A binder for this site has to cover exposed aliphatic side chains while also providing partners for backbone groups and for the charged residues nearby. The target is an anti-sigma factor antagonist from Actinomycetota, possibly a single domain of it. All structures and binding outcomes here are computational predictions, not experimental measurements.

Target sequence: MDVDISYPGEDAAVVSVRGALDIDTASEVRAAFDTLSDRAVIRIVADLTGLEFCDSIGLSTLIVAHRRCTDAGGWVRIAGPAPFLVRLLSVVGVAEAVSMYKTVDGAVRGDADQLVPPYKDDLAA

Starting binder: SSKKAVAKFLILQRKAFTSIIKNGPKDPKSRALMRQVFSFFRKNKDNPKIRELFFERVFLLLESGLLDADLLEEVFDVLEN

A model of the two together, with the target as the first chain:
Amino acid sequence: MDVDISYPGEDAAVVSVRGALDIDTASEVRAAFDTLSDRAVIRIVADLTGLEFCDSIGLSTLIVAHRRCTDAGGWVRIAGPAPFLVRLLSVVGVAEAVSMYKTVDGAVRGDADQLVPPYKDDLAA
Amino acid sequence: SSKKAVAKFLILQRKAFTSIIKNGPKDPKSRALMRQVFSFFRKNKDNPKIRELFFERVFLLLESGLLDADLLEEVFDVLEN
Repeated sequence: MDVDISYPGEDAAVVSVRGALDIDTASEVRAAFDTLSDRAVIRIVADLTGLEFCDSIGLSTLIVAHRRCTDAGGWVRIAGPAPFLVRLLSVVGVAEAVSMYKTVDGAVRGDADQLVPPYKDDLAA
Repeated sequence: SSKKAVAKFLILQRKAFTSIIKNGPKDPKSRALMRQVFSFFRKNKDNPKIRELFFERVFLLLESGLLDADLLEEVFDVLEN
């Protein structure tokens, strides 16, 4: 698991996570979000392009970041989720609260044509 | 049927969770939806799948810092009754 922070401009930060996000690795991702919170960064793109696995502990790190940024008037956006992650986030109910984008650049800009819609299962019908 | 009850519970829990993520656990909509979750659970707590789904969400709320004292008291109440 590898976690990086970058600053593309626009008073936003990008947290890039590669590999597995689970109980064994969540502390590094949480630390990245804490660093940004300490710097008063309230607009964060979670770049999940390289994410291969996510469990409930991993999911909680994204939810905590989202609530923290939202409470401060900012946002969290997800970029580059693989199909399995789109399904997971949709089934749990996160995808309706946390917008997903095809690319990091699309998420930074908030481009509507880059939005990834939630996965619709039979239960949503 | 048991399958119909499970499907209804999944939808209800998803709605409640989305509201908590969007609005916070203290928001009136979130509280109203969670009351419906607890009511549904009480009526169906002998169903193993419903029990499994319920505790999975409780743990996710806990892990996410979204299980406040009021919600936690309701969890203990449904376990006792």

In the starting model, the binder's first helix runs from target Leu123, past Val91 to Val94, to Arg67 and Ala97. Its third helix faces the target helix bearing Ser56, Ile57 and Ile63. Each round makes replacements in the binder and is compared with the template, meaning the best design so far.

Round 1 is Ile11→Leu/Ile21→Gln, and the modelled interface deteriorates sharply, leaving no reliable pose. In the template, binder Ile11 rests on target Leu123, while binder Ile21 lies against target His66, Val94 and Ala97. Putting a polar amide in that largely nonpolar setting is the likelier problem, though the leucine may contribute.

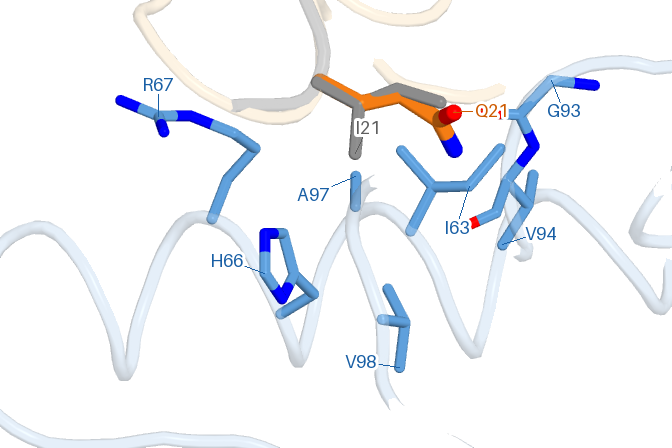
Ile21→Gln laid onto the template pose near target His66, Val94 and Ala97, with the old side chain gray, the new one orange and target residues blue. Dashes in these pictures mark polar contacts in a single prediction; the text follows the consensus of the predictions, so the two can differ.

Round 2, Lys22→Arg/Arg57→Pro, ranks lower. Binder Arg22 keeps the backbone hydrogen bond to target Arg67 and trades packing on Ala97 for a bond to the Glu96 backbone. Binder Pro57 loses the arginine's packing and hydrogen bond at target Val92, and binder Arg14, Phe17 and Glu63 each lose some packing. Proline also tends to disturb helices, making it the main suspect.

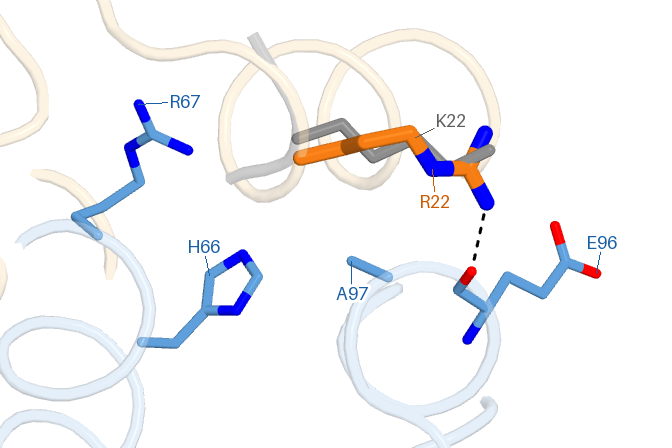
Lys22→Arg beside target Arg67, Glu96 and Ala97.

In round 3, Ala7→Leu is predicted to be tolerated, with no real gain. The binder's alanine only grazes target Leu123, and the larger leucine finds no lasting contact. Binder Glu63 loses its hydrogen bond to target Ser56 at no evident cost. The template stays.

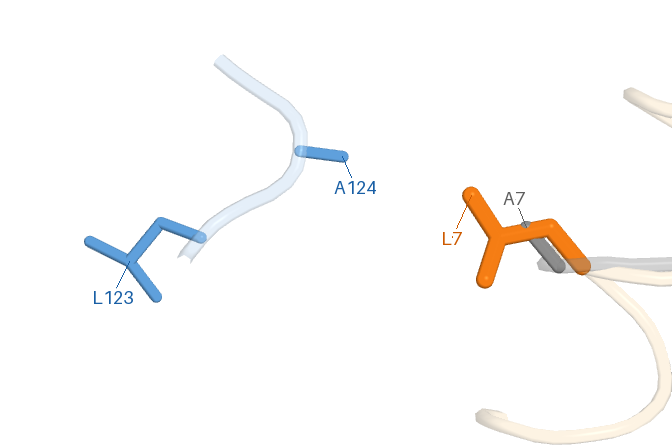
Ala7→Leu near target Leu123 and Ala124.

With Lys3→Phe/Leu62→Tyr in round 4, the modelled interface improves. Neither binder position holds on to the target before or after, and the bond from binder Glu63 to target Ser56 disappears, so the contacts do not explain the gain. Both replacements enter the template.

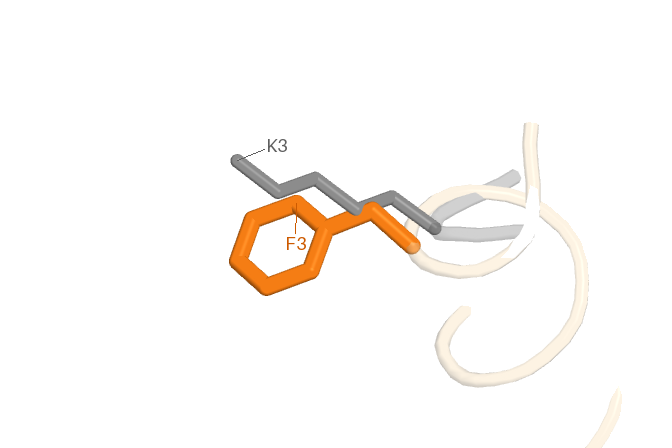
Lys3→Phe, with no target residue near enough to draw.

Round 5 tries Arg57→Val/Leu60→Ile, which is much less likely to bind, by the model. No dependable complex emerges. Valine cannot reproduce binder Arg57's hydrogen bond to the target Val92 backbone, and isoleucine reshapes the side chain lying on target Ser56, Leu59 and Ser60. Both new residues are also beta-branched, which may suit the binder's third helix poorly.

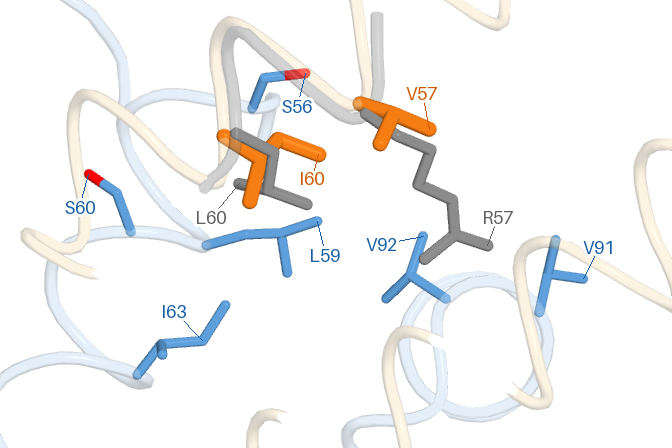
Arg57→Val/Leu60→Ile near target Ser56, Leu59, Ser60 and Val92.

Round 6, Asn23→Gln/Glu63→Gly, ranks far lower. Binder position 23 stays at the fringe of target Arg67. Binder Gly63 gives up the glutamate's packing on target Ile57 and only brushes Ser60 and Val64. Binder Phe59 also leaves target Ile57, and binder Lys22 loses its backbone bond to target Arg67. A flexible glycine plausibly loosens the end of the third helix.

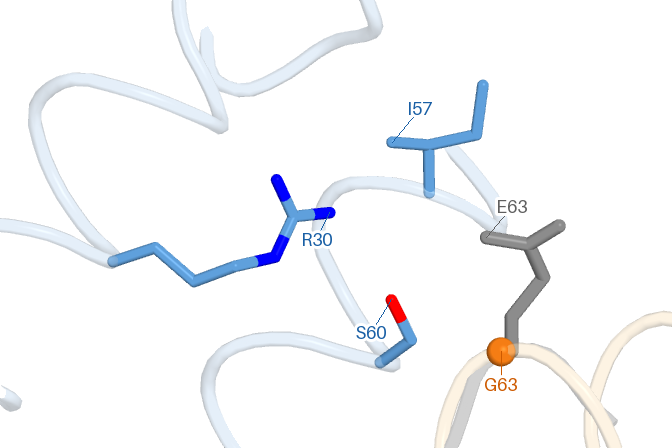
Glu63→Gly near target Arg30, Ile57 and Ser60.

In round 7, Glu63→Asn/Gly65→Glu is predicted to stabilize the complex. Binder Asn63 touches the target only lightly. In the following loop, where Gly65 had no stable contact, binder Glu65 forms a salt bridge with target Arg30 and leans on Val64. Moving the negative charge may suit this surface, although the two effects cannot be separated. Both carry forward.

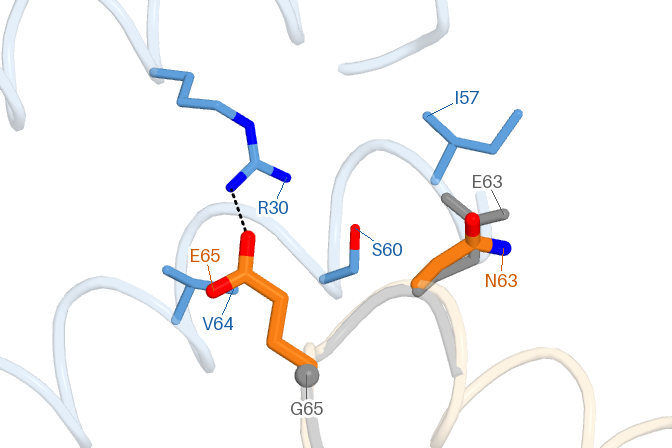
Glu63→Asn/Gly65→Glu with target Arg30, Ile57, Ser60 and Val64.

Round 8 is Phe17→Met alone, and it ranks higher. The binder's phenylalanine spans target Ile63 and Val92, whereas methionine keeps only Val92 and binder Leu60 takes up target Ile63. The gain comes despite binder Ile21 leaving target His66 and binder Arg57 losing its hydrogen bond. A slimmer, flexible hydrophobe may let its neighbors settle better. Met17 joins the template.

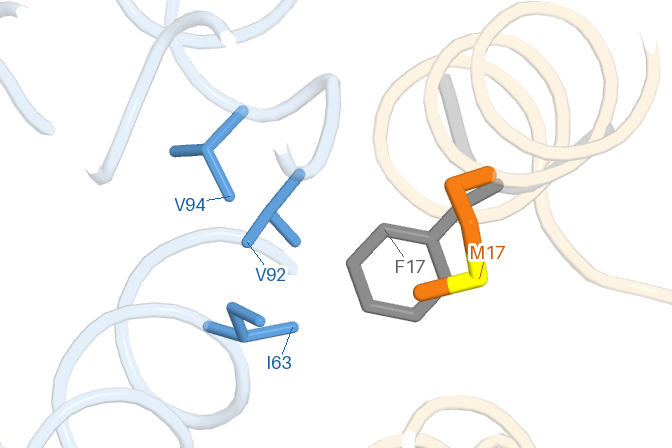
Phe17→Met beside target Ile63, Val92 and Val94.

Lys22→Ile/Ser64→Tyr, in round 9, is predicted to be severely damaging, and the model cannot place the binder with confidence. In the template, binder Lys22 lies on target Ala97 with its backbone bonded to Arg67, and the small binder Ser64 sits against target Ile63. Tyrosine may not fit there, and isoleucine may distort the end of the first helix.

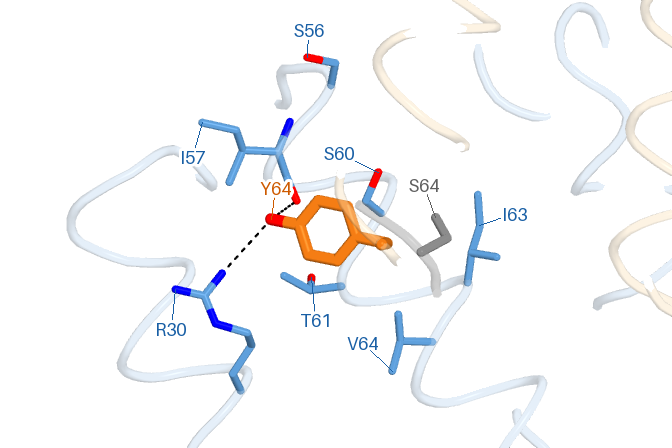
Ser64→Tyr among target Ser60, Ile63 and Val64.

Round 10 brings Leu10→Met/Ile20→Leu, and this variant is more likely to bind, by the model. Binder Leu10 has by now drifted off target Leu123, and methionine regains that contact, perhaps through its longer reach. Binder position 20 still only skims target Arg67.

Elsewhere, binder Met17 adds packing on target Gly93, binder Arg57 recovers its bond to target Val92, and binder Leu66 meets target Ile63 as binder Leu60 leaves it. Binder Ile21 loses a backbone bond to target His66. The pair enters the template, with neither individually credited.

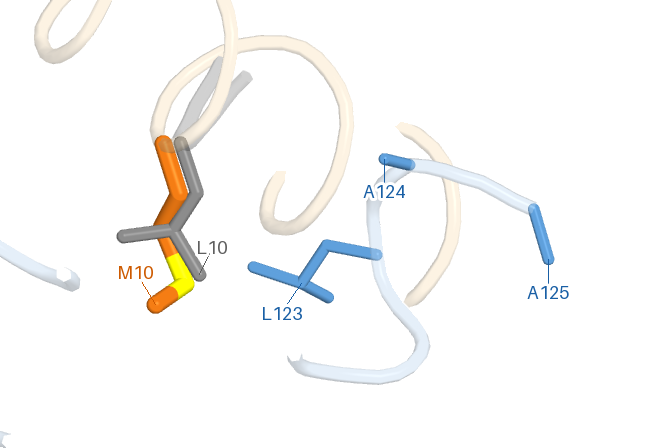
Leu10→Met near target Leu123, Ala124 and Ala125.

In round 11, Arg14→Gln/Phe59→Lys ranks much lower and yields no trustworthy pose. Binder Arg14 packs against target Val91, bonds to its backbone and forms a salt bridge with Asp121, a combination that the shorter, neutral glutamine cannot supply. Lysine meanwhile puts a charge where binder Phe59 covers target Ile57. Either loss could be serious.

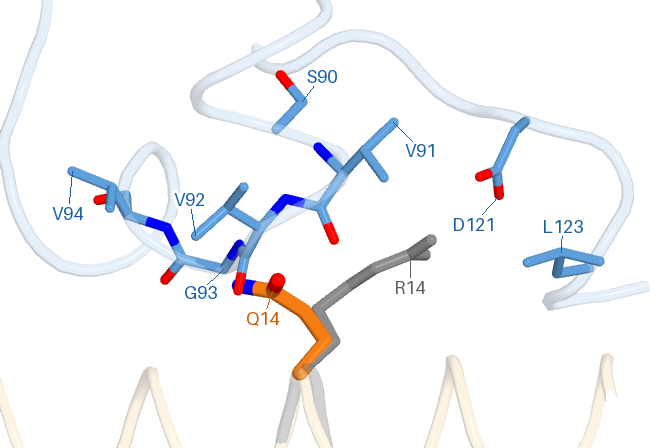
Arg14→Gln laid onto the template pose near target Val91 and Asp121.

Round 12, Met17→Arg/Leu60→Val, is predicted to destabilize the complex badly, with no convincing docked arrangement. Arginine brings a charge to where binder Met17 lies on target Val92 and Gly93. Valine shortens binder Leu60, probably pulling it away from target Ser56, Leu59 and Ser60.

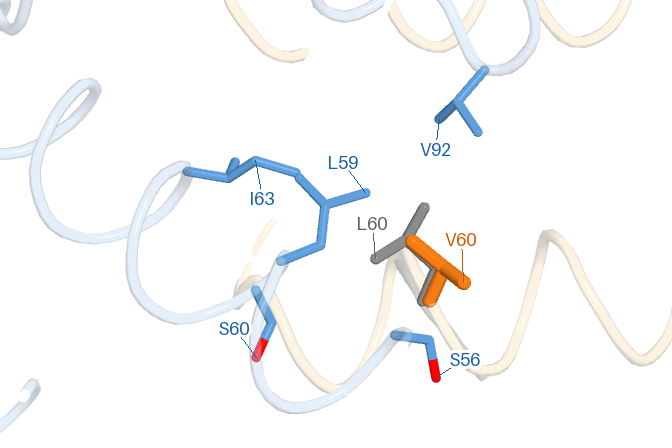
Leu60→Val laid onto the template pose near target Ser56, Leu59 and Ser60.

For round 13 the replacements are Met17→Glu/Ile21→Phe, and the modelled interface deteriorates so far that the pose is uncertain. Burying a carboxylate against target Val92 should be costly. A rigid ring may also crowd the space that binder Ile21 fills between target Ile63, Val94 and Ala97.

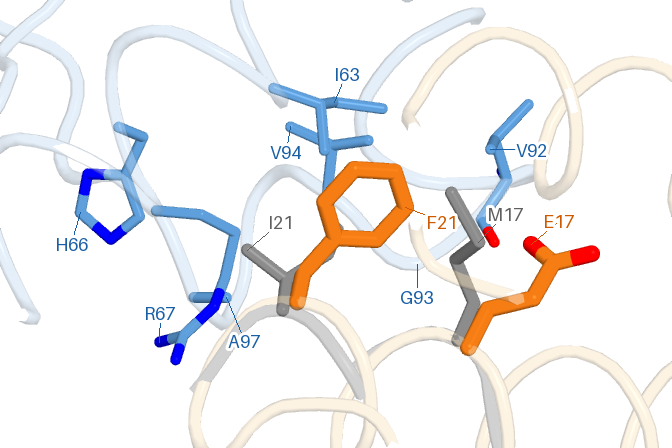
Met17→Glu/Ile21→Phe laid onto the template pose near target Ile63, Val92, Val94 and Ala97.

Round 14, Asn23→His, ranks about level with the template and is not kept. Either binder side chain makes only glancing contact with target Arg67. This tolerance suggests that binder Gly63, more than Gln23, caused the drop in round 6.

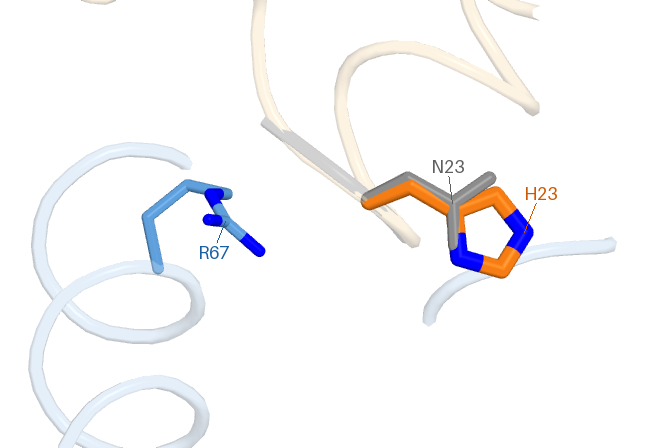
Asn23→His next to target Arg67.

In round 15, Leu20→Lys is predicted to be damaging. Binder position 20 remains marginal to target Arg67, yet binder Arg14 loses its packing on target Val91, Met17 its packing on target Gly93, and Arg57 its bond to target Val92. New contacts from binder Ile21 to target His66 and binder Leu60 to target Ile63 do not compensate. The leucine may support the binder's own packing, or the lysine may be repelled by target Arg67.

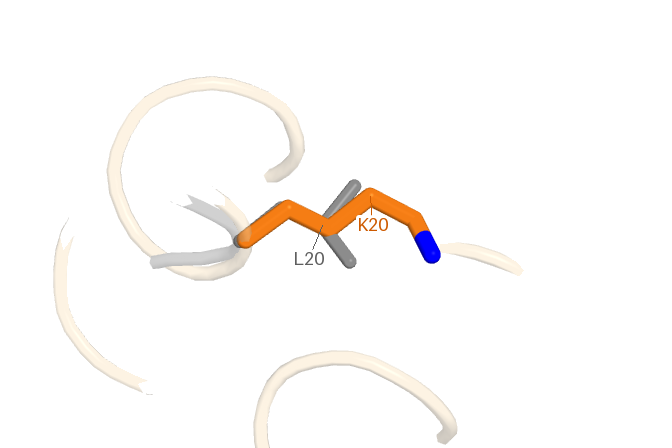
Leu20→Lys, with no target residue within drawing range.

Round 16 pairs Arg14→Leu/Gly24→Trp, and the result is far less likely to bind, by the model, which finds no credible pose. Leucine can make neither binder Arg14's hydrogen bond to target Val91 nor its salt bridge to Asp121. Tryptophan also adds bulk and restricts the backbone in a binder loop beside target Arg67, so the blame may be shared.

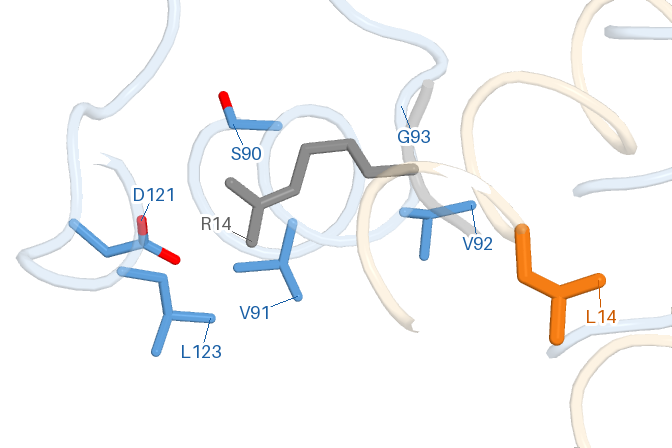
Arg14→Leu laid onto the template pose near target Val91, Asp121 and Leu123.

With Ile11→Met/Met17→Tyr in round 17, the design ranks far lower. Binder Met11 scarcely reaches target Leu123, and binder Tyr17 scarcely reaches target Val92. Binder Arg57 lets go of Val92 too, and binder Arg14 stops packing on target Val91, despite small gains at target His66 and Ile63. Since phenylalanine does pack at position 17, tyrosine's hydroxyl may be the difficulty, though Met11 could also matter.

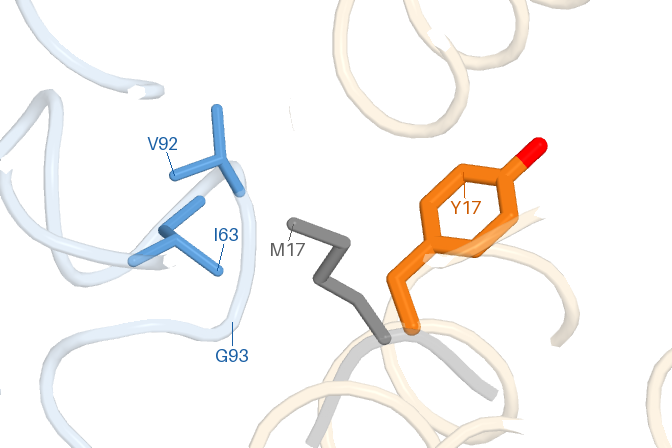
Met17→Tyr near target Ile63, Val92 and Gly93.

Round 18 is Arg57→Lys/Glu65→Asp, and the modelled interface deteriorates. Both replacements preserve charge, but binder Lys57 loses the packing and hydrogen bond at target Val92, and binder Asp65 is left at the edge of target Val64. Binder Leu60 regains target Ile63. Reach and shape appear to matter beyond charge alone.

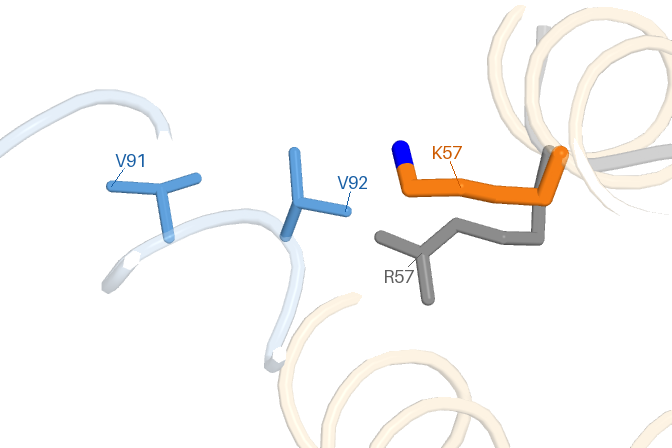
Arg57→Lys near target Val91 and Val92.

The best design overall is therefore the template from round 10, carrying Lys3→Phe/Leu10→Met/Phe17→Met/Ile20→Leu/Leu62→Tyr/Glu63→Asn/Gly65→Glu. It ranks far higher than the start, and its predicted interface is confident.

Final binder: SSFKAVAKFMILQRKAMTSLIKNGPKDPKSRALMRQVFSFFRKNKDNPKIRELFFERVFLLYNSELLDADLLEEVFDVLEN

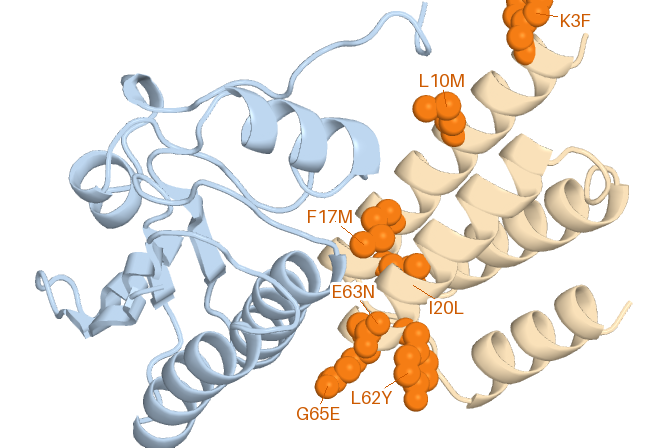
The whole final complex, with the target pale blue, the binder pale orange and side chains that differ from the start as orange spheres.

The predictions favor a nonpolar first-helix face of moderate bulk: binder Met17 on target Val92 and Gly93, Ile21 among target Ile63, Val94 and Ala97, and Met10 and Ile11 on target Leu123. Leucine beats lysine at binder position 20 despite little direct contact. Around this face they favor polar groups that reach the target backbone: binder Arg14 to Val91, with its salt bridge to Asp121, Thr18 to Gly93, and Arg57 to Val92. The backbone of binder Ile21 and Lys22 also bonds to target Arg67.

Along the third helix and its loop, the favored design has binder Phe59 and Asn63 on target Ile57, Leu60 across target Ser56, Leu59 and Ser60, and Leu66 and a small Ser64 on target Ile63. Binder Glu65 rests on target Val64, though its Arg30 salt bridge does not persist in the final model.

The predictions argue against replacing binder Arg14 or Arg57, and against charged or hydroxyl-bearing residues at 17, amides or rings at 21, beta-branching at 60, glycine at 63 and bulk at 64. Those warnings come from paired replacements, so each is an inference. Binder positions 7 and 23 look more forgiving, with no predicted benefit from the single changes tried there.